An arginine on one helix of FliS, the flagellar secretion chaperone from Shewanella, gave this binding site its most distinctive feature: a long, positively charged side chain next to a patch of valine and isoleucine. The binder was a nanobody of 122 residues, numbered here sequentially along the chain rather than by an antibody scheme. The structures and binding effects that follow are plausible, but all were computed and none measured.

Target sequence: MLNEHDPFNAYKQTSINARAAAANPHEMVRMLLDGLLEEIQRAAGFMQRKSFEEKGQSINKCLNIVHGLDSMLDLENGSEVATKLNQLYDYCSRQLVIASVENSTTALIPITKVITDVRAGWANLN

Starting nanobody: QVQLVESGGGLVQAGGSLRLSCAASGRTLSRYMIGWFRQAPGKERDIVAAIDWSDGKAYYADSVKGRFTISRDNAKNTVYLQMNSLKPEDTAVYYCNAMLLFSSGSDNGNSWGQGTQVTVSS

Structure prediction before any mutation:
């Protein structure tokens, strides 16, 4: 039984597992990028309402999604693209924590931009 | 999993200082940001400071900026929170927690410690 307190596993089990039975790794990455963008918006909402516990939970979900994306990179056989994505995901993880500490929706804007650009680039590879 | 043990809390008068410690064991911290959180009675838990273990950069909530300093000791695997100019509003249970920056496939999170009580009397 998966750990119910692991948001990444819960997210994967309810949302991705049902779709992953028919999907390839490209589709899994796309779903993670979509989920991250959605969760960033939820975190921004919690920051605006000063709902600090829910903000913390939402930021942790974001971090887990970014960690999932990072874990799918093949850096040993990877291209310059894999290295760049690793750097972008590192940036996003750090900035998510900073945004949480500072309770700053403005700090989420560059993160949203980076992930949107990655998602657009990812769609063009299909 | 990283295990974290908080210590250093206590009773202090307003304007006083305390230094909290967060000793980590189990894993190296090189891929973590370590945060101090606090929860006052009847309030939600919130992060007040974080330090990036890799480069030592520190970040603060507006409510503590200029009064609190977070730092690390690599050799002792320990994070500190120096709290100066304490106010009654700083009264809370303080927790430290590790936030994983990168997954290596084996570490999917962290756990909360018991916390350490800080009480600031007027």

In the starting model, the nanobody's D52 in CDR2 formed a salt bridge with that arginine, target R94. Binder residues M33, M99, Y59 and I47 covered the target's hydrophobic V97, I98 and V101. In CDR3, L100, L101 and F102 lay against target H67, D70, D90, S93 and R94, while framework residues E44 and D46 reached the target around F52 to K55. Each round mutated the best design so far and was compared with it.

The first round changed Y to K at position 59 and F to W at position 102, and was predicted to destabilize the complex severely. Y59 had rested on target I98, and F102 on target D70 and D90. Lysine gives up a flat ring and tryptophan needs more room, but the variant had no reliable placement on the target, so neither explanation could be checked.

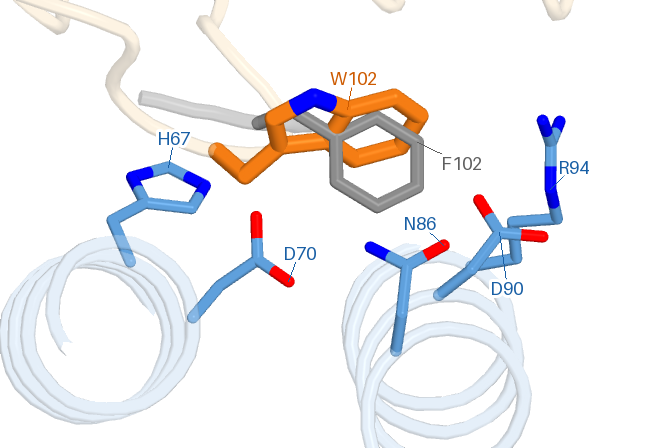
F to W at position 102, overlaid on the earlier pose near H67, D70 and D90, with the old side chain gray, the new one orange and target residues blue. Dashes in these pictures mark polar contacts in a single prediction; the text counts only contacts that most of the models share.

Round two combined A to G at position 50 with Y to F at position 59, and predicted binding was greatly reduced. A50 had only grazed target V97 and V101. The pair removed a methyl group and a hydroxyl from CDR2 beside the hydrophobic patch, and these small deletions together left no dependable model of the complex.

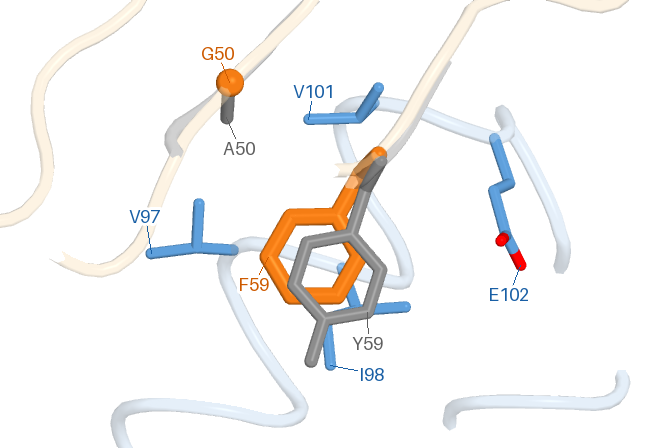
A to G at position 50 and Y to F at position 59, overlaid on the earlier pose beside target V97, I98, V101 and E102.

D to E at position 52 and L to M at position 101, in round three, were computed to be highly unfavorable. Both residues had engaged target R94, and L101 had also packed on target S93 and hydrogen-bonded to it through its own backbone. Glutamate keeps the charge and methionine the hydrophobicity, so altered length or shape may have mattered, though no trustworthy pose emerged.

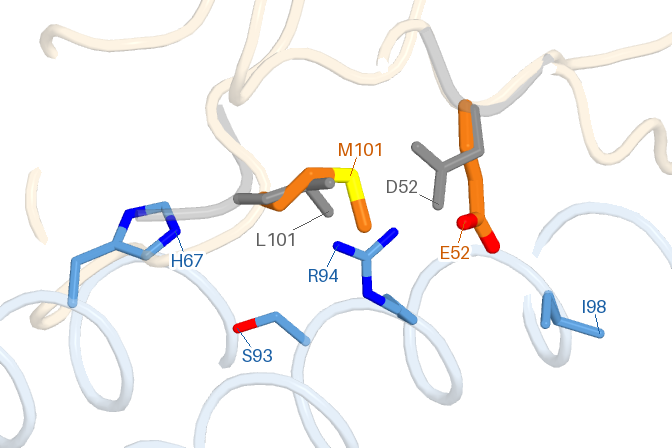
D to E at position 52 and L to M at position 101, overlaid on the earlier pose near target S93, R94 and I98.

In round four, S to Y at position 103 was predicted to impair binding sharply. This CDR3 serine had sat at the fringe of target H67 and D70. The variant could not be placed with confidence; perhaps a large ring did not fit where a small side chain had.

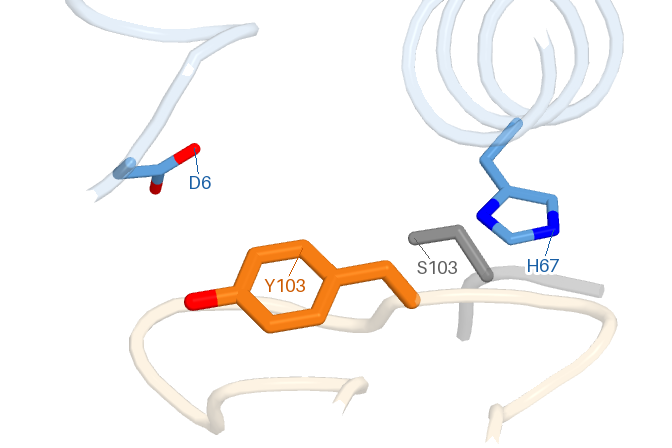
S to Y at position 103, overlaid on the earlier pose near target D6 and H67.

Round five paired D to E at position 52 with N to L at position 108, giving a design predicted to bind far more weakly. N108 in CDR3 had made no consistent target contact, and the variant's position was uncertain. A second loss involving E52 cast suspicion on lengthening the partner of target R94, but that mutation was never tested alone.

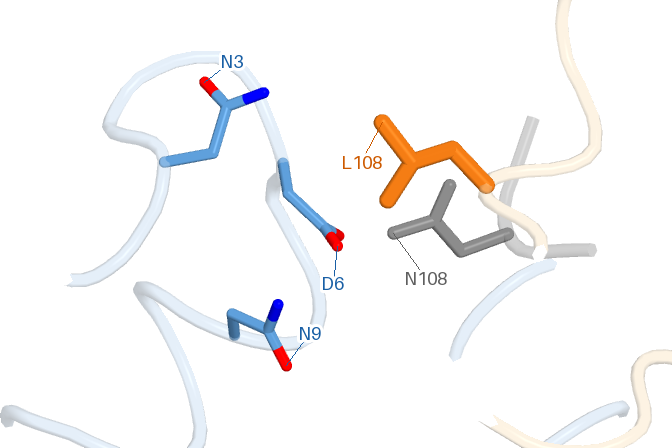
N to L at position 108, overlaid on the earlier pose near target N3, D6 and N9.

With Y to V at position 59 and L to Q at position 101 in round six, predicted binding fell steeply. Valine shortened the side chain that had reached target I98, and glutamine put a polar amide where leucine had met target S93 and R94. No convincing complex remained to separate their effects. The starting sequence was still the best design so far.

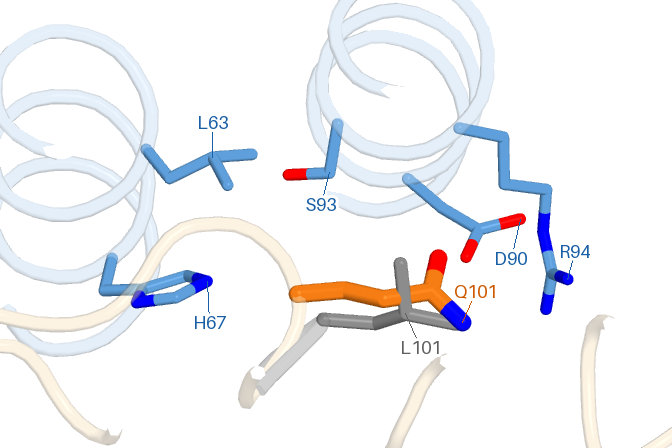
L to Q at position 101, overlaid on the earlier pose near target H67, S93 and R94.

Round seven changed L to F at position 100 and was predicted to stabilize the complex. L100 had packed on target H67 and hydrogen-bonded to it through its backbone, yet F100 had no persistent target contact. Elsewhere, the backbone of R31 in CDR1 gained a hydrogen bond to target R94 and Y59 reached target E102, while L101 lost contacts with target S93. The benefit therefore seemed indirect, perhaps a reseating of the loops. The mutation was carried forward.

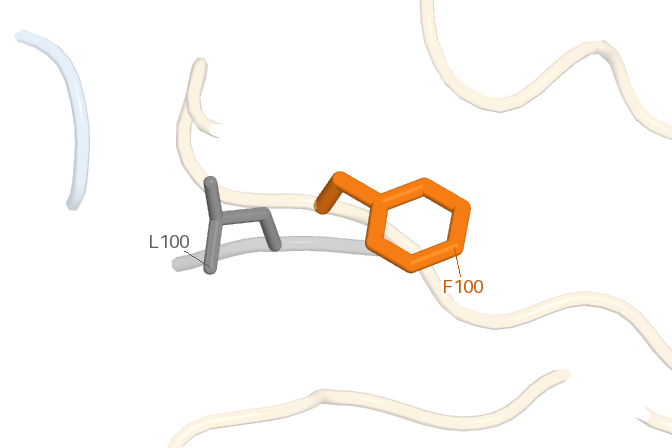
L to F at position 100, with the old binder overlaid on the new pose and no target residue near enough to draw.

Y to F at position 59, alone in round eight, was predicted to weaken binding greatly. The ring still lay on target I98 and V101, but its contact with target E102 disappeared, as did the hydrogen bond from binder R31 to target R94. Only a hydroxyl had been removed, which suggested that tyrosine's polar tip helped seat the nanobody where the hydrophobic patch met an acidic residue.

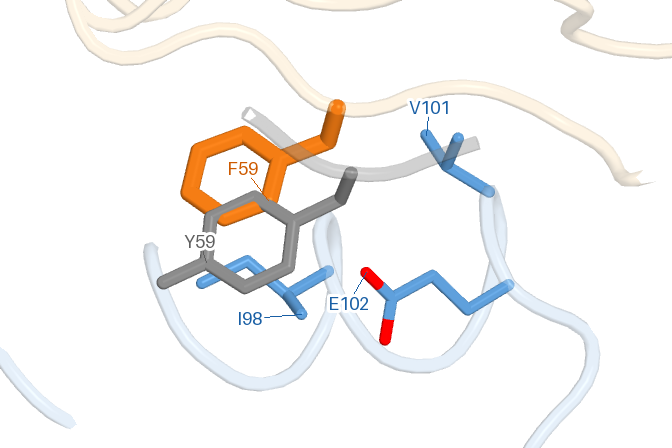
Y to F at position 59, beside target I98, V101 and E102.

Round nine brought D to S at position 52 and F to D at position 102, a pair computed to be strongly unfavorable. Serine could not supply the charge for the salt bridge to target R94. F102 had by now been nestled among target H67, D70, Y89, D90 and S93, where an aspartate would lose ring packing and face like charges. Either could explain why no credible pose was found.

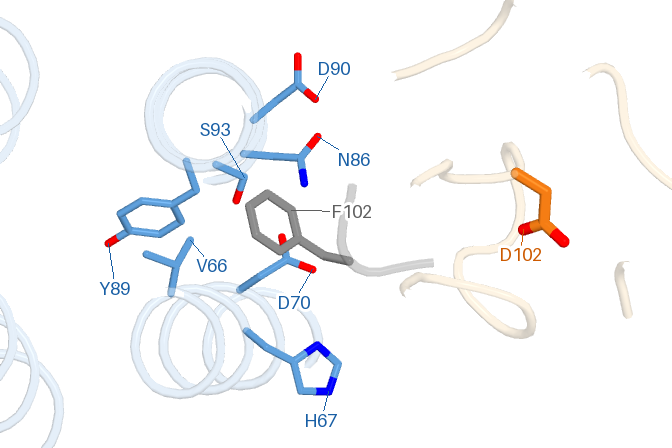
F to D at position 102, overlaid on the earlier pose among target H67, D70, Y89, D90 and S93.

For R to N at position 31, in round ten, predicted binding was much reduced. The nanobody adopted a different pose, with N31 touching target L32 and hydrogen-bonding to the backbone of target N64. The original bond to target R94 had used the binder's backbone, which asparagine also has, so that contact alone did not explain why the arginine mattered.

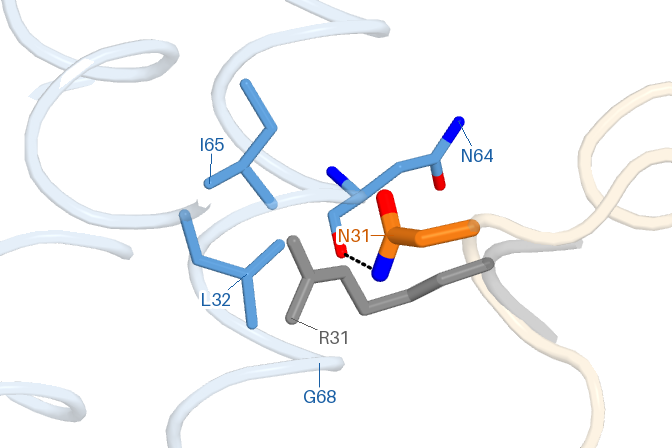
R to N at position 31, with the old binder overlaid on the new pose near target L32, N64, I65 and G68.

Round eleven changed M to S at position 33 and was predicted to destabilize the complex badly. This CDR1 methionine had spanned target R94, V97 and I98. Serine is too short and polar to cover that surface, a likely reason the variant found no well-defined position.

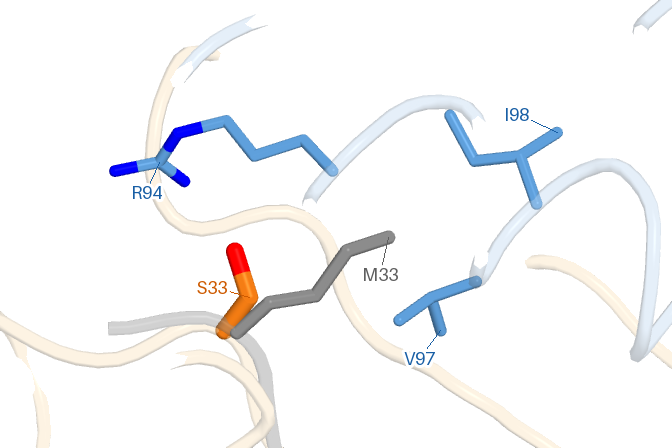
M to S at position 33, overlaid on the earlier pose against target R94, V97 and I98.

A to V at position 50, in round twelve, left predicted binding essentially unchanged. Valine packed against target V97, which alanine had only brushed, but binder Y59 lost contact with target V101. The gain and loss may have canceled, and the mutation was not kept.

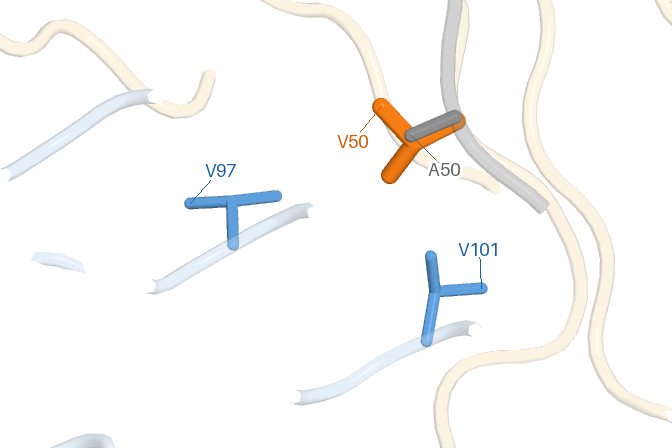
A to V at position 50, next to target V97 and V101.

In round thirteen, N to R at position 108 made little difference to predicted binding. N108, which in this background hydrogen-bonded to target N64, gave way to an arginine that packed on and hydrogen-bonded to target H67. Binder F100 gained contact with target V97, while Y59 lost target E102. This looked like an even trade, and the round-seven sequence remained the best design so far.

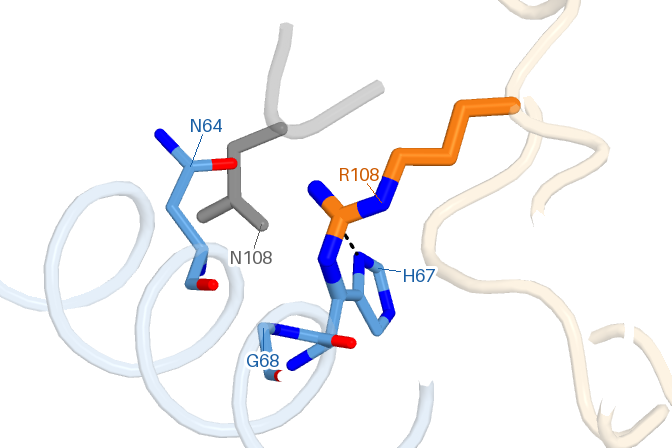
N to R at position 108, with the old binder overlaid on the new pose near target N64, H67 and G68.

Round fourteen joined A to V at position 50 with G to R at position 109, and was predicted to improve binding. V50 packed on target V97 and V101. Where the CDR3 glycine had made no lasting contact, R109 lay along target L63 and hydrogen-bonded to target N60, including its backbone, and N64. Arginine suits such a surface, having a hydrocarbon stem and a tip rich in hydrogen-bond donors.

These gains came despite the loss of binder D46's salt bridge to target K55 and of packing by I47 on target S100 and Y59 on target V101. Since V50 alone had been neutral, R109 probably supplied the benefit, although it may have needed the valine. Both mutations were carried forward.

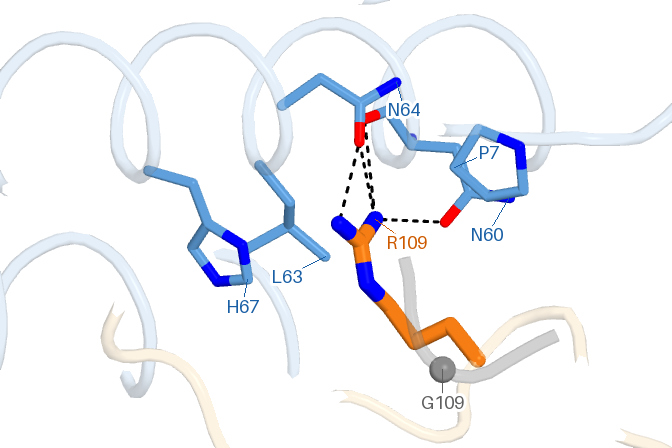
G to R at position 109, with the old binder overlaid on the new pose near target N60, L63 and N64.

D to R at position 52, in round fifteen, was predicted to impair binding severely. It replaced the acidic partner of target R94 with a longer, positive side chain, and no reliable complex resulted. Repulsion was a natural inference, and a need for a short acid would fit all the substitutions tried here.

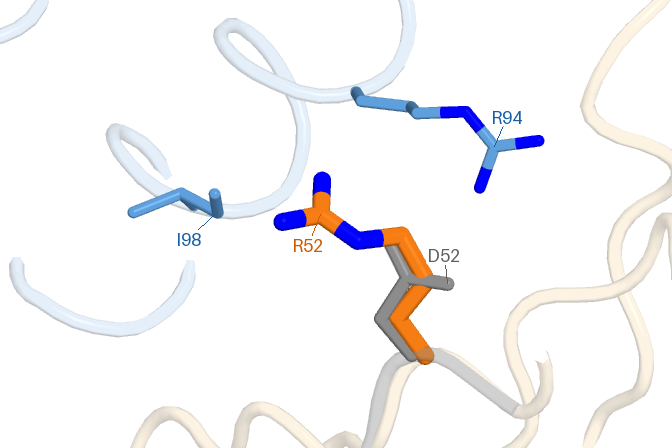
D to R at position 52, overlaid on the earlier pose near target R94 and I98.

After L to S at position 101 in round sixteen, predicted binding was about the same. Leucine's packing on target S93 and R94 vanished, along with a hydrogen bond from binder E44 to target Q57. Those contacts were apparently dispensable in this background, a caution against blaming position 101 for the earlier paired losses. Leucine was retained.

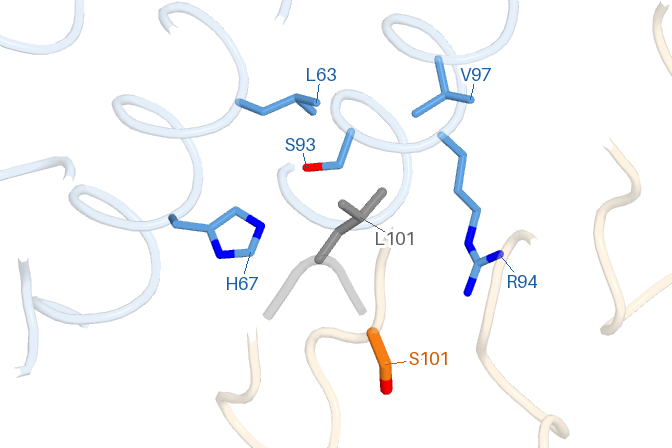
L to S at position 101, near target S93, R94 and V97.

Round seventeen changed D to Y at position 107, which was computed to be roughly neutral. Both CDR3 side chains packed on target H67. Binder R109 lost its hydrogen bonds to target N60, and E44 its bond to target Q57, so either the ring compensated or those bonds contributed little. The mutation was not kept.

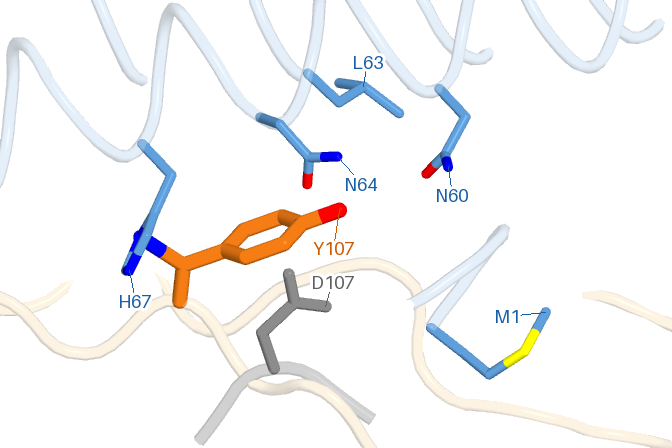
D to Y at position 107, with the old binder overlaid on the new pose near target N60, N64 and H67.

V to L at position 50 and N to H at position 110, in round eighteen, gave a design predicted to bind much more weakly. V50 had fitted against target V97 and V101, while N110 in CDR3 had scarcely reached target H5. Leucine may have overfilled its space, but with no dependable pose and a second mutation present, the cause stayed open.

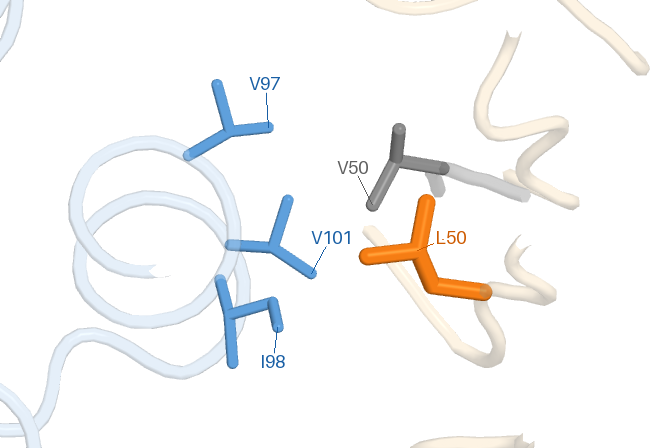
V to L at position 50, beside target V97, I98 and V101.

The best design overall was that of round fourteen, carrying A to V at position 50, L to F at position 100 and G to R at position 109. Its interface was modelled with confidence, and it was predicted to bind far more tightly than the starting nanobody.

Final nanobody: QVQLVESGGGLVQAGGSLRLSCAASGRTLSRYMIGWFRQAPGKERDIVAVIDWSDGKAYYADSVKGRFTISRDNAKNTVYLQMNSLKPEDTAVYYCNAMFLFSSGSDNRNSWGQGTQVTVSS

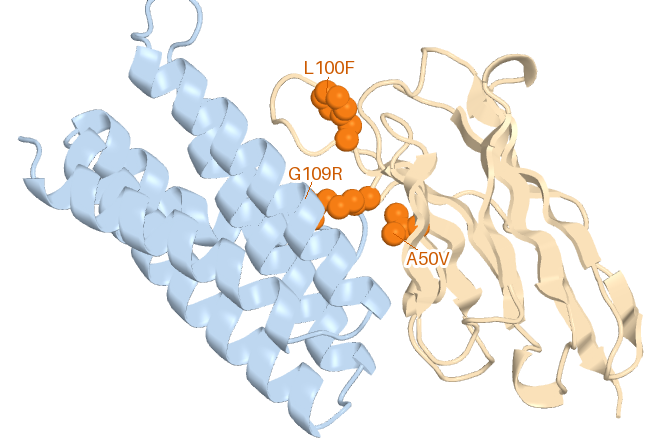
The final complex, with the target pale blue, the binder pale orange and the side chains that differ from the start as orange spheres.

The predictions favored a binder that met target R94 with a short acid at position 52 and covered target V97, I98 and V101 with hydrophobic side chains: methionine at 33, supported by I47, M99 and a modest alanine or valine at 50. They favored tyrosine, hydroxyl included, at 59 toward target E102, and retaining arginine at 31. In CDR3, they preferred phenylalanine at 100, apparently for an indirect effect, and arginine at 109, alongside V50, to reach target N60, L63 and N64. Keeping F102 near target D90 looked prudent, though it was only ever mutated in pairs. Positions 101, 107 and 108 each tolerated a substitution without predicted gain. The clearest things to avoid were a positive charge at 52, a small polar residue at 33, loss of the hydroxyl at 59, asparagine at 31 and a bulky ring at 103.